# Mutating a nanobody against acyl-CoA thioesterase-1

The target is acyl-CoA thioesterase-1 from Rhodobacterales: MGKALAVGLFMGGPVWAEEVVVAALGDSLTHGYGLAPEKGFVPALERWLTAQGADVRLINAGVSGDTTQGGLARVGWTLTPEVDAMIVALGGNDVLRAIDPAVSRGNLAGIIEAARAQGVEILLVGMRAPLNYGAAYKEAFDGMYGALSEEYGVALAPDFFEGLRDVPTEEMGSVMQGDGLHPNAAGVERIVEALGPYVLQFVEGVD

The starting nanobody, numbered sequentially along its chain: QVQLQESGGGLVQPGGSLRLSCAASGTGFLTYYTGWYRQAPGKERELVASINMFDKLKYAESVEGRFTISRDNVKNTLYLQMNSLKPEDTAMYYCRDYVTDSWGQGTQVTVSS

A model of the two together, with the target as the first chain:
């Protein structure tokens, strides 16, 4: 680093915007289950951000089937020295297993704390529980993301599936894979269009 | 591919109630994006009710307030609770999974005195 000699060590010519390296910590939705590699969430999000002029590189740290506990167990490996920021999209598998939202919240808090200890910025991406587990479960699960964002002062994208909300129910086959849990390529594009602005704002705030 | 099987139809008097069930069979399962349709003789199949993962409910105007769609994800079963039944509710009732574009075989509901 430096001063006047750093003037000699500074890159000659114009200052370049530095690449923001973002790790996407998540589950099968992040990993891109069932899709050609370039059609998955992470590559699609990176292309969208790049088209908006962002200088980013996204690292796909999705693991199919991961719960918030699974994410917590591996967050240390995800936080390599190059990582400037992290997107956390976990909780869907917690819901599928009816895990107590208090446990899920504690695990997400642990992930946030690990990132903070390394100076890594966090964007938390919300998930929603269906009402069939009861209103109390849904309220606790859905609300934990906003509560964590407020408690830790971390950025929040409220709902991973926001881009699919306005698709008519009878047309969900056009955006979902046959399991009804994972988006197809068209569904990923809609999800990225809705989430992209949150991620763009987030990465622009890093540094 | 999911195969769907409806049950719970039958003959009922006006003002009565029935509860229809739809279950997946074979190697498939019922997704969160499902609905009930009905078809009276000589008419086209019409939507009765649908439900999705976002808890977005839709009902035909003719059944709103009388019918309730619900599901039990543990049993992987879609339900239609039909109250205050009228003769015009007489039809073959079908369940549909929108993601797999799968239909059941139907269950007959007949409302007659």
């Amino acid at each position: 680093m430096g001063k006047a000699l750093a003037v000699g060590l500074f890159m000659g010519g114009p200052v370049w915007a530095e690449e923001v390296v973002v790790a996407a910590l998540g589950d099968s939705l992040t990993h891109g289950y069932g899709l050609a590699p370039e059609k998955g969430f992470v590559p699609a999000l990176e292309r969208w951000l790049t088209a908006q002029g962002a200088d980013v590189r996204l690292i796909n740290a999705g693991v199919s089937g991961d719960t918030t506990q699974g994410g917590l167990a591996r967050v240390g490996w995800t936080l390599t020295p190059e990582v400037d920021a992290m997107i956390v999209a976990l909780g869907g598998n917690d819901v599928l297993r009816a895990i107590d939202p208090a446990v899920s919240r504690g695990n997400l808090a642990g992930i946030i704390e690990a990132a903070r200890a390394q100076g890594v910025e966090i964007l938390l991406v919300g998930m929603r529980a269906p009402l069939n587990y009861g209103a109390a479960y849904k309220e606790a699960f859905d609300g934990m993301y906003g509560a964590l964002s407020e408690e830790y002062g971390v950025a929040l994208a409220p709902d991973f599936f926001e881009g699919l909300r306005d698709v008519p129910t009878e047309e969900m086959g056009s955006v979902m894979q046959g399991d009804g849990l994972h988006p197809n390529a068209a569904g990923v594009e809609r999800i990225v269009e809705a989430l992209g602005p949150y991620v763009l704002q987030f990465v622009e705030g890093v540094d | 591919q999911v195969q769907l099987q409806e049950s719970g139809g039958g003959l009922v008097q006006p003002g009565g109630s029935l509860r229809l069930s739809c279950a997946a069979s074979g190697t498939g399962f019922l997704t969160y994006y499902t609905g009930w349709y009905r078809q009276a003789p000589g008419k086209e199949r019409e939507l009765v009710a649908s439900i999705n993962m976002f808890d977005k409910l839709k009902y035909a105007e003719s059944v709103e307030g009388r019918f309730t769609i619900s599901r039990d994800n543990v049993k992987n079963t879609l339900y239609l609770q039909m109250n205050s039944l009228k003769p015009e509710d007489t039809a073959m009732y079908y369940c549909r999974d929108y993601v797999t574009d799968s239909w059941g075989q139907g269950t007959q509901v007949t409302v007659s005195s």

Every structure and binding effect here is computed rather than measured.

Candidate 1. We begin with Y33I in CDR1 and I51T, F54P and D55Y in CDR2. On the target, our Tyr33 rests against Thr169, Met172 and Met176, Ile51 grazes Thr169, and Phe54 lies against Phe161, Leu164 and Arg165. Our Asp55 meets its Leu131 and forms a salt bridge with Lys138. These mutations are predicted to leave the binder holding the target less tightly. No reliable pose emerges, and we cannot single out a cause. The starting design remains our best so far, the incumbent.

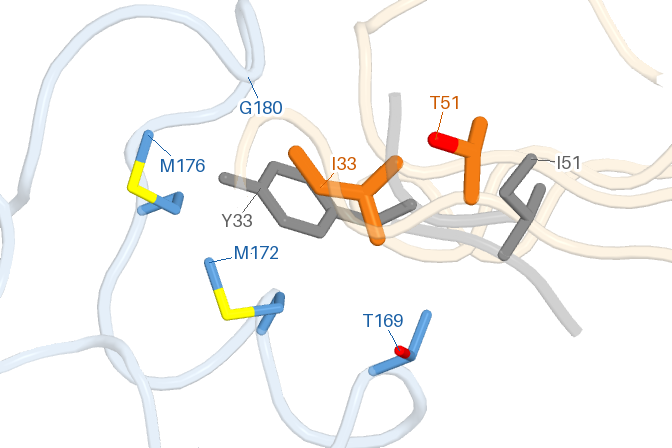
Y33I and I51T near target Thr169, Met172 and Met176, with old side chains gray, new ones orange and target residues blue. Each close-up shows one of several predicted models, with close polar atoms joined by dashes; a bond that most other predictions lack is treated as absent in the text.

Candidate 2. Y33D and N52K replace the ring beside the target's methionines and the CDR2 asparagine that hydrogen-bonds to its Thr169. After these mutations, the binder is expected to bind more loosely. The model cannot place it with confidence. Burying charge, or losing the hydrogen bond, could be responsible.

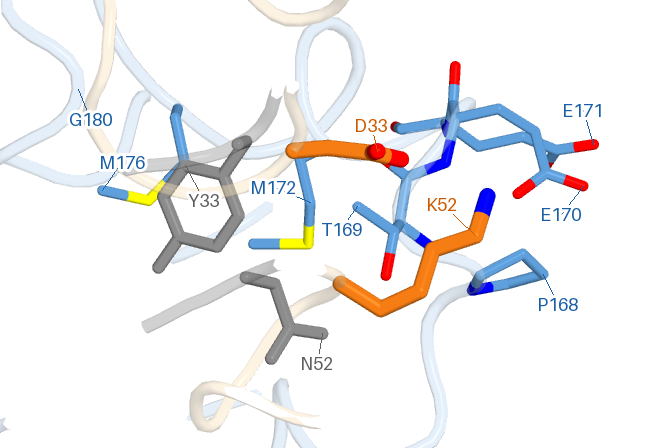
Y33D and N52K, overlaid on the earlier pose, near target Thr169, Glu170 and Met172.

Candidate 3. Now take F29A in CDR1 with F54Y. Phe29 brushes target Asp179, while Phe54 sits against target Phe161, Leu164 and Arg165. Set against the incumbent, this variant is predicted to be a weaker binder. Its pose is uncertain. Tyrosine's hydroxyl may suit that largely greasy patch poorly, though Phe29 is gone too.

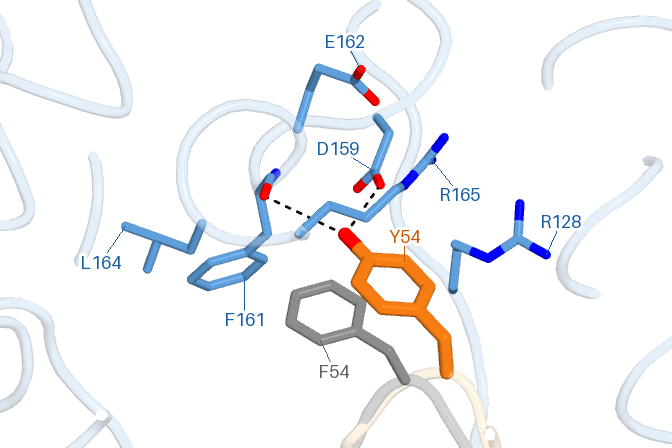
F54Y near target Phe161, Leu164 and Arg165.

Candidate 4. Next come T31S in CDR1 and V99H in CDR3. Thr31 contacts target Gly180, and Val99 nestles among target Met172, Met176, Gly178 and Gly180. In this mutant, predicted binding is preserved. Ser31 only skims Gly180, His99 keeps just Met176, and the Asp55 salt bridge disappears. Perhaps in compensation, our Met53 reaches both target methionines and Phe54 reaches Met172. We keep the incumbent.

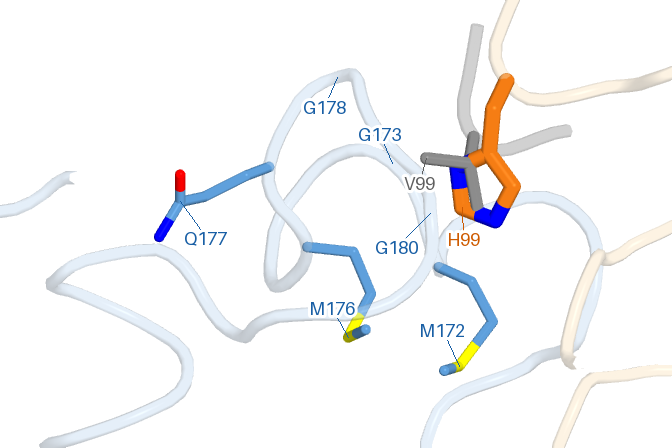
V99H near target Met172, Met176, Gly178 and Gly180.

Candidate 5. F54Y again alters the ring against target Phe161, Leu164 and Arg165, now with K58R at a CDR2 lysine that has no consistent partner. With these, predicted binding comes out weaker than for the incumbent. No dependable complex appears. Two setbacks sharing Tyr54 cast suspicion on its hydroxyl, although neither tests it alone.

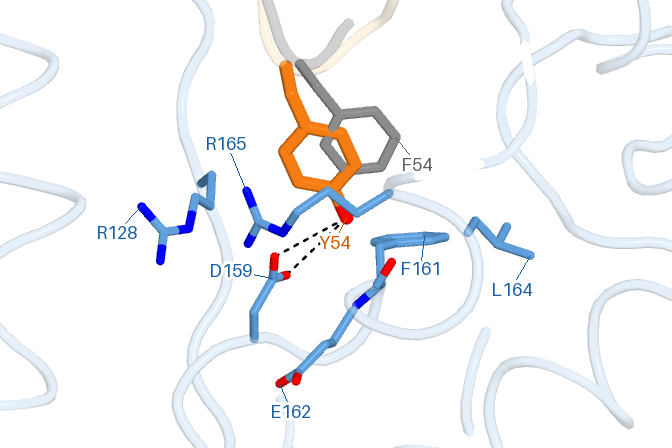
F54Y beside target Phe161, Leu164 and Arg165.

Candidate 6. Consider Y33K, F54A, Y98E and V99T. Tyr33 and Val99 share target Met172 and Met176, Phe54 covers the patch around target Leu164, and Tyr98 in CDR3 leans on target Thr169 and Glu170. Binding-wise, the variant is predicted to be impaired. We get no trustworthy pose. Much nonpolar surface is removed, and the new glutamate might repel Glu170.

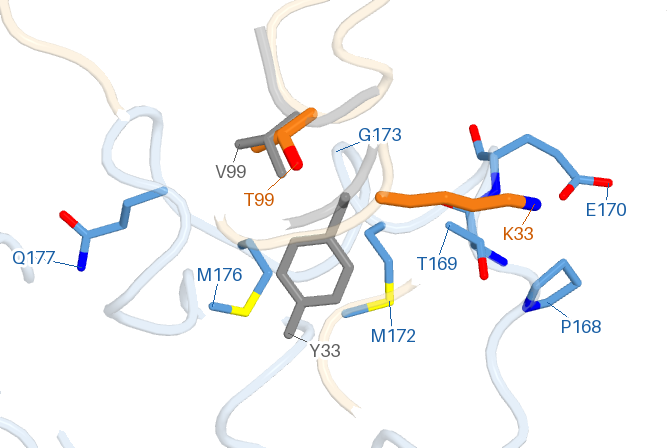
V99T and Y33K, overlaid on the earlier pose, near target Thr169, Met172 and Met176.

Candidate 7. Y33R and F54M exchange the rings lying against target Met172 and Leu164, respectively, for flexible chains. This is expected to leave the binder gripping the target less tightly. The pose is unresolved. Arginine may be unwelcome beside the methionines, and Met54, though hydrophobic, lacks a flat face.

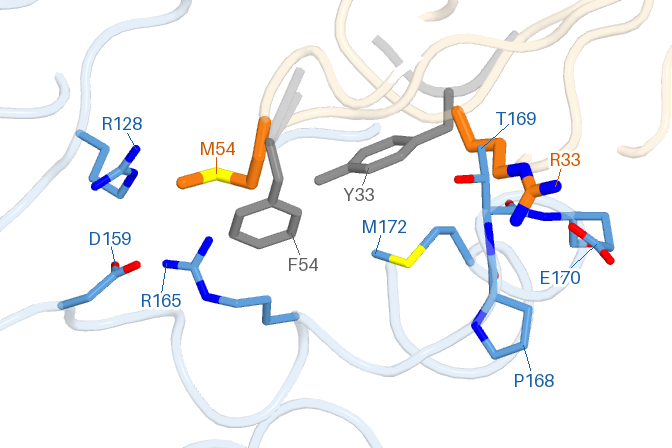
F54M and Y33R, overlaid on the earlier pose, near target Arg165, Thr169 and Met172.

Candidate 8. Here we have Y33F and, in CDR3, T100V. Tyr33 touches target Thr169, Met172 and Met176, while Thr100 just reaches target Gly178. After these mutations, the binder is predicted to bind more tightly. Phe33 keeps both methionines and trades Thr169 for Gly180, and Val100 settles against Gly178. Each mutation sheds a hydroxyl, and either could ease burial. This becomes the incumbent.

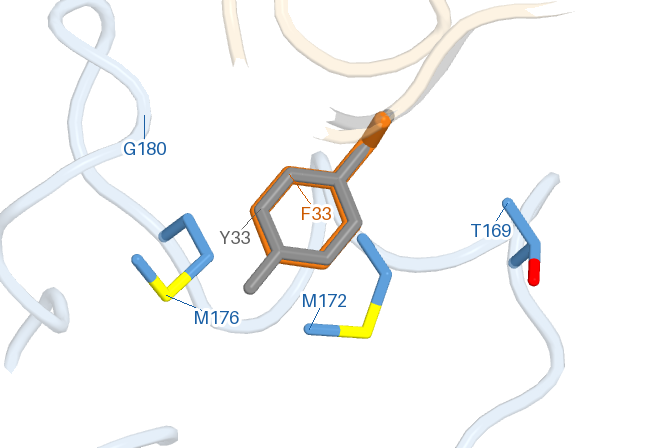
Y33F near target Thr169, Met172, Met176 and Gly180.

Candidate 9. T31F enlarges the residue against target Gly180, and F54R replaces the ring against target Phe161, Leu164 and Arg165. Set against the incumbent, this variant is predicted to be a much weaker binder. No convincing pose is found. Phe31 may be too bulky, and Arg54 would bring positive charge toward Arg165.

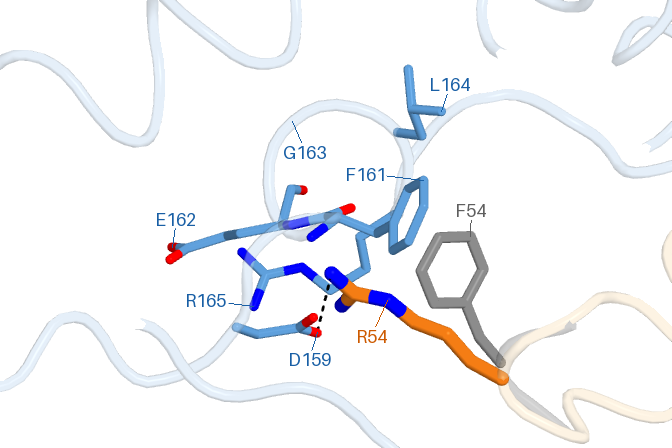
F54R near target Phe161, Leu164 and Arg165.

Candidate 10. Y98F and V100T both lie in CDR3, where Tyr98 contacts target Thr169 and Glu170, and Val100 contacts target Gly178. In this mutant, predicted binding is enhanced. Phe98 keeps both partners, the restored Thr100 makes only glancing contact, and our Lys58 gains a salt bridge to Glu170. Losing the hydroxyl at 98 may make room for that pairing, and Val100 appears dispensable. We carry both mutations forward.

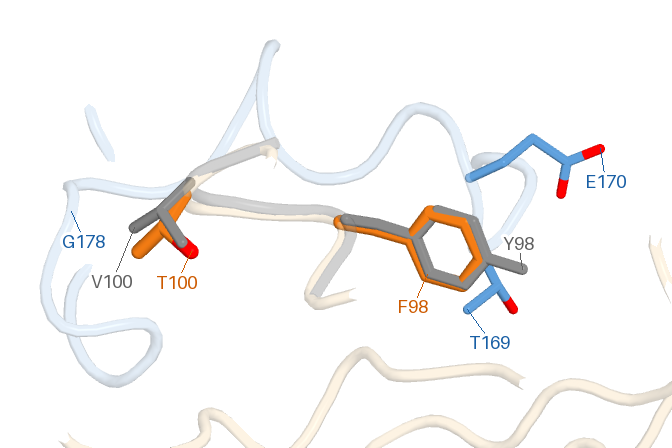
Y98F and V100T near target Thr169, Glu170 and Gly178.

Candidate 11. L30I changes a CDR1 leucine with no lasting target contact, and K58Y changes the lysine paired with target Glu170. With these, predicted binding comes out far weaker than for the incumbent. Ile30 grazes target Asn132, and Tyr58 finds no steady partner. Our Phe29 also leaves target Asp179, and our Lys56 loses a hydrogen bond to the target's Arg165 backbone. Branching at position 30 may shift the loop, but we cannot separate that from the lost salt bridge.

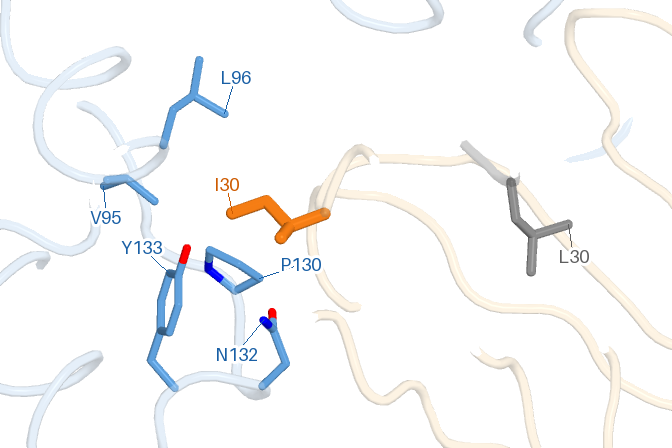
L30I near target Pro130, Asn132 and Tyr133, with the old binder overlaid on the new pose.

Candidate 12. Now we try Y32V in CDR1 with V99L. Tyr32 brushes target Pro130, and Val99 fits against target Met172, Met176, Gly178 and Gly180. Binding-wise, the variant is predicted to be severely impaired. Val32 only skims Gly180, Leu99 makes merely light contacts, and our Thr31 loses Gly180. Leucine's shape may fit poorly here, although the missing ring could matter too.

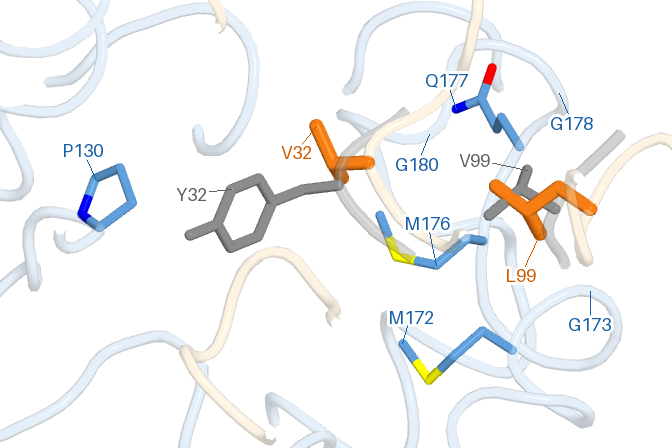
V99L and Y32V near target Pro130, Met172, Met176 and Gly180.

Candidate 13. F33P and F98W replace the rings against the target's Met172 and Met176, and its Thr169 and Glu170, respectively. They are predicted to leave the binder holding on far less tightly. The model settles on no credible pose. Proline could distort the backbone, and tryptophan could crowd its neighbors.

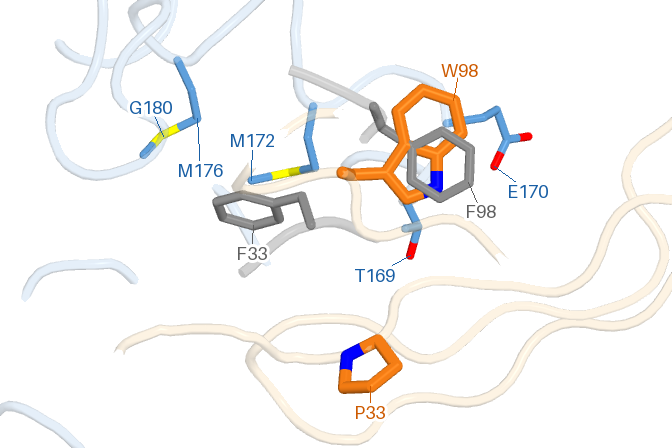
F98W and F33P near target Thr169, Glu170, Met172 and Met176.

Candidate 14. D55F accompanies V99L, again at the valine beside the target's methionines and glycines. Asp55 contacts target Leu131, hydrogen-bonds to its backbone and pairs with target Lys138. After these mutations, the binder is expected to bind far more loosely. Phe55 spreads along target Arg128 to Leu131, Leu99 retains Met172 and Gly180, and our Phe54 gains a backbone hydrogen bond to target Arg165. But Asp55's polar bonds vanish, and our Phe29 and Thr31 lose their contacts. As in candidate 12, Leu99 may be displacing CDR1.

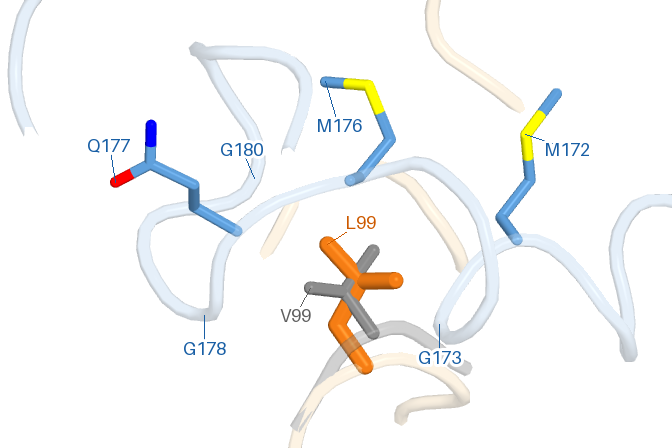
V99L near target Met172, Met176 and Gly180.

Candidate 15. Y32K replaces the tyrosine grazing target Pro130, and F54V shrinks the residue against target Phe161, Leu164 and Arg165. Set against the incumbent, this variant is predicted to be a much weaker binder. Its placement is unreliable. Valine is nonpolar but plausibly too short for that patch, and Lys32 may add a penalty.

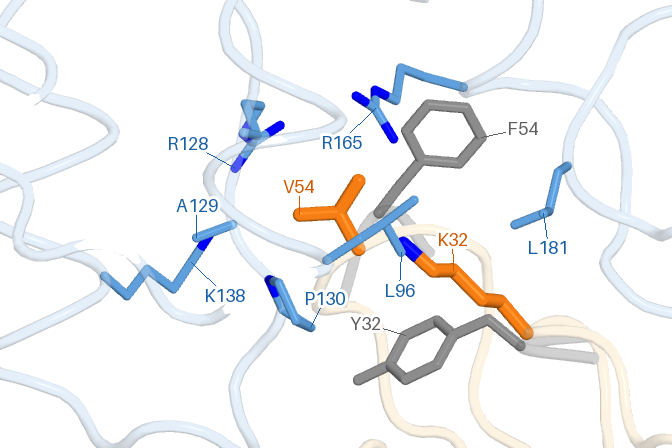
F54V and Y32K near target Pro130, Arg165 and Leu181.

Candidate 16. We combine F29R, T31N and F33N in CDR1 with D101G in CDR3. On the target, Phe29 touches Asp179, Thr31 touches Gly180, and Phe33 touches Met172 and Met176; our Asp101 has no steady partner. In this mutant, predicted binding is enhanced. Asn31 keeps Gly180, Asn33 keeps Met172, and neither Arg29 nor Gly101 makes lasting contact. Our Met53 now meets both methionines, and Phe98 forms a backbone-to-backbone hydrogen bond with target Gly173. A smaller, uncharged residue at 33 may let these neighbors approach, but no single mutation can take the credit. All four enter the incumbent.

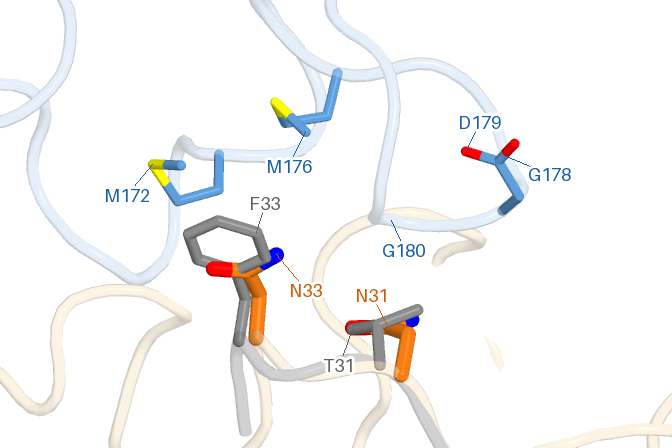
F33N and T31N near target Met172, Met176 and Gly180.

Candidate 17. G28S changes a CDR1 glycine with no stable target contact, and K58Y again replaces the lysine paired with target Glu170. With these, predicted binding comes out about equal to the incumbent's. Ser28 brushes target Asp179, Tyr58 has no steady partner, and our Asn31 loses target Gly180. The salt bridge thus seems expendable here, which shifts suspicion in candidate 11 toward L30I, though the backgrounds differ. We keep the incumbent.

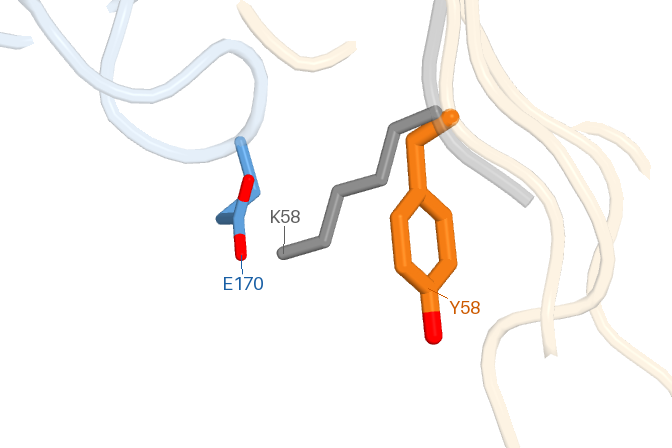
K58Y near target Glu170.

Our best design is therefore candidate 16, carrying F29R, T31N, Y33N, Y98F and D101G relative to the start. It has a confidently modelled interface and is predicted to bind far better than the starting nanobody.

Its sequence is: QVQLQESGGGLVQPGGSLRLSCAASGTGRLNYNTGWYRQAPGKERELVASINMFDKLKYAESVEGRFTISRDNVKNTLYLQMNSLKPEDTAMYYCRDFVTGSWGQGTQVTVSS

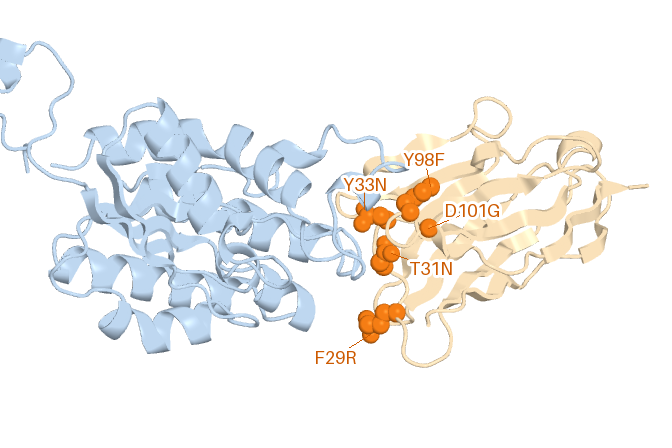
The final complex, with the target pale blue, the binder pale orange and side chains that differ from the start as orange spheres.

So what does this target want? Remembering that no mutation is tested alone, the predictions favor a nonpolar core: Phe54 against the target's Phe161, Leu164 and Arg165, Met53 against its Phe161, Met172 and Met176, and compact Val99 against its Met176 and nearby glycines. They favor Phe98 beside target Thr169 and Glu170, Tyr32 against target Leu181, and a modest side chain at 31 facing target Gly180. Position 33 accommodates phenylalanine or asparagine, so it needs no ring.

Around that core, the favored design keeps hydrogen bonds from Asn52 to target Thr169, Asp55 to the target's Leu131 backbone, and framework Asn73 to target Asn132. The Lys58 salt bridge looks optional. The predictions argue most consistently against replacing Phe54, and more tentatively against charge or proline at 33, leucine at 99, and the loss of Tyr32.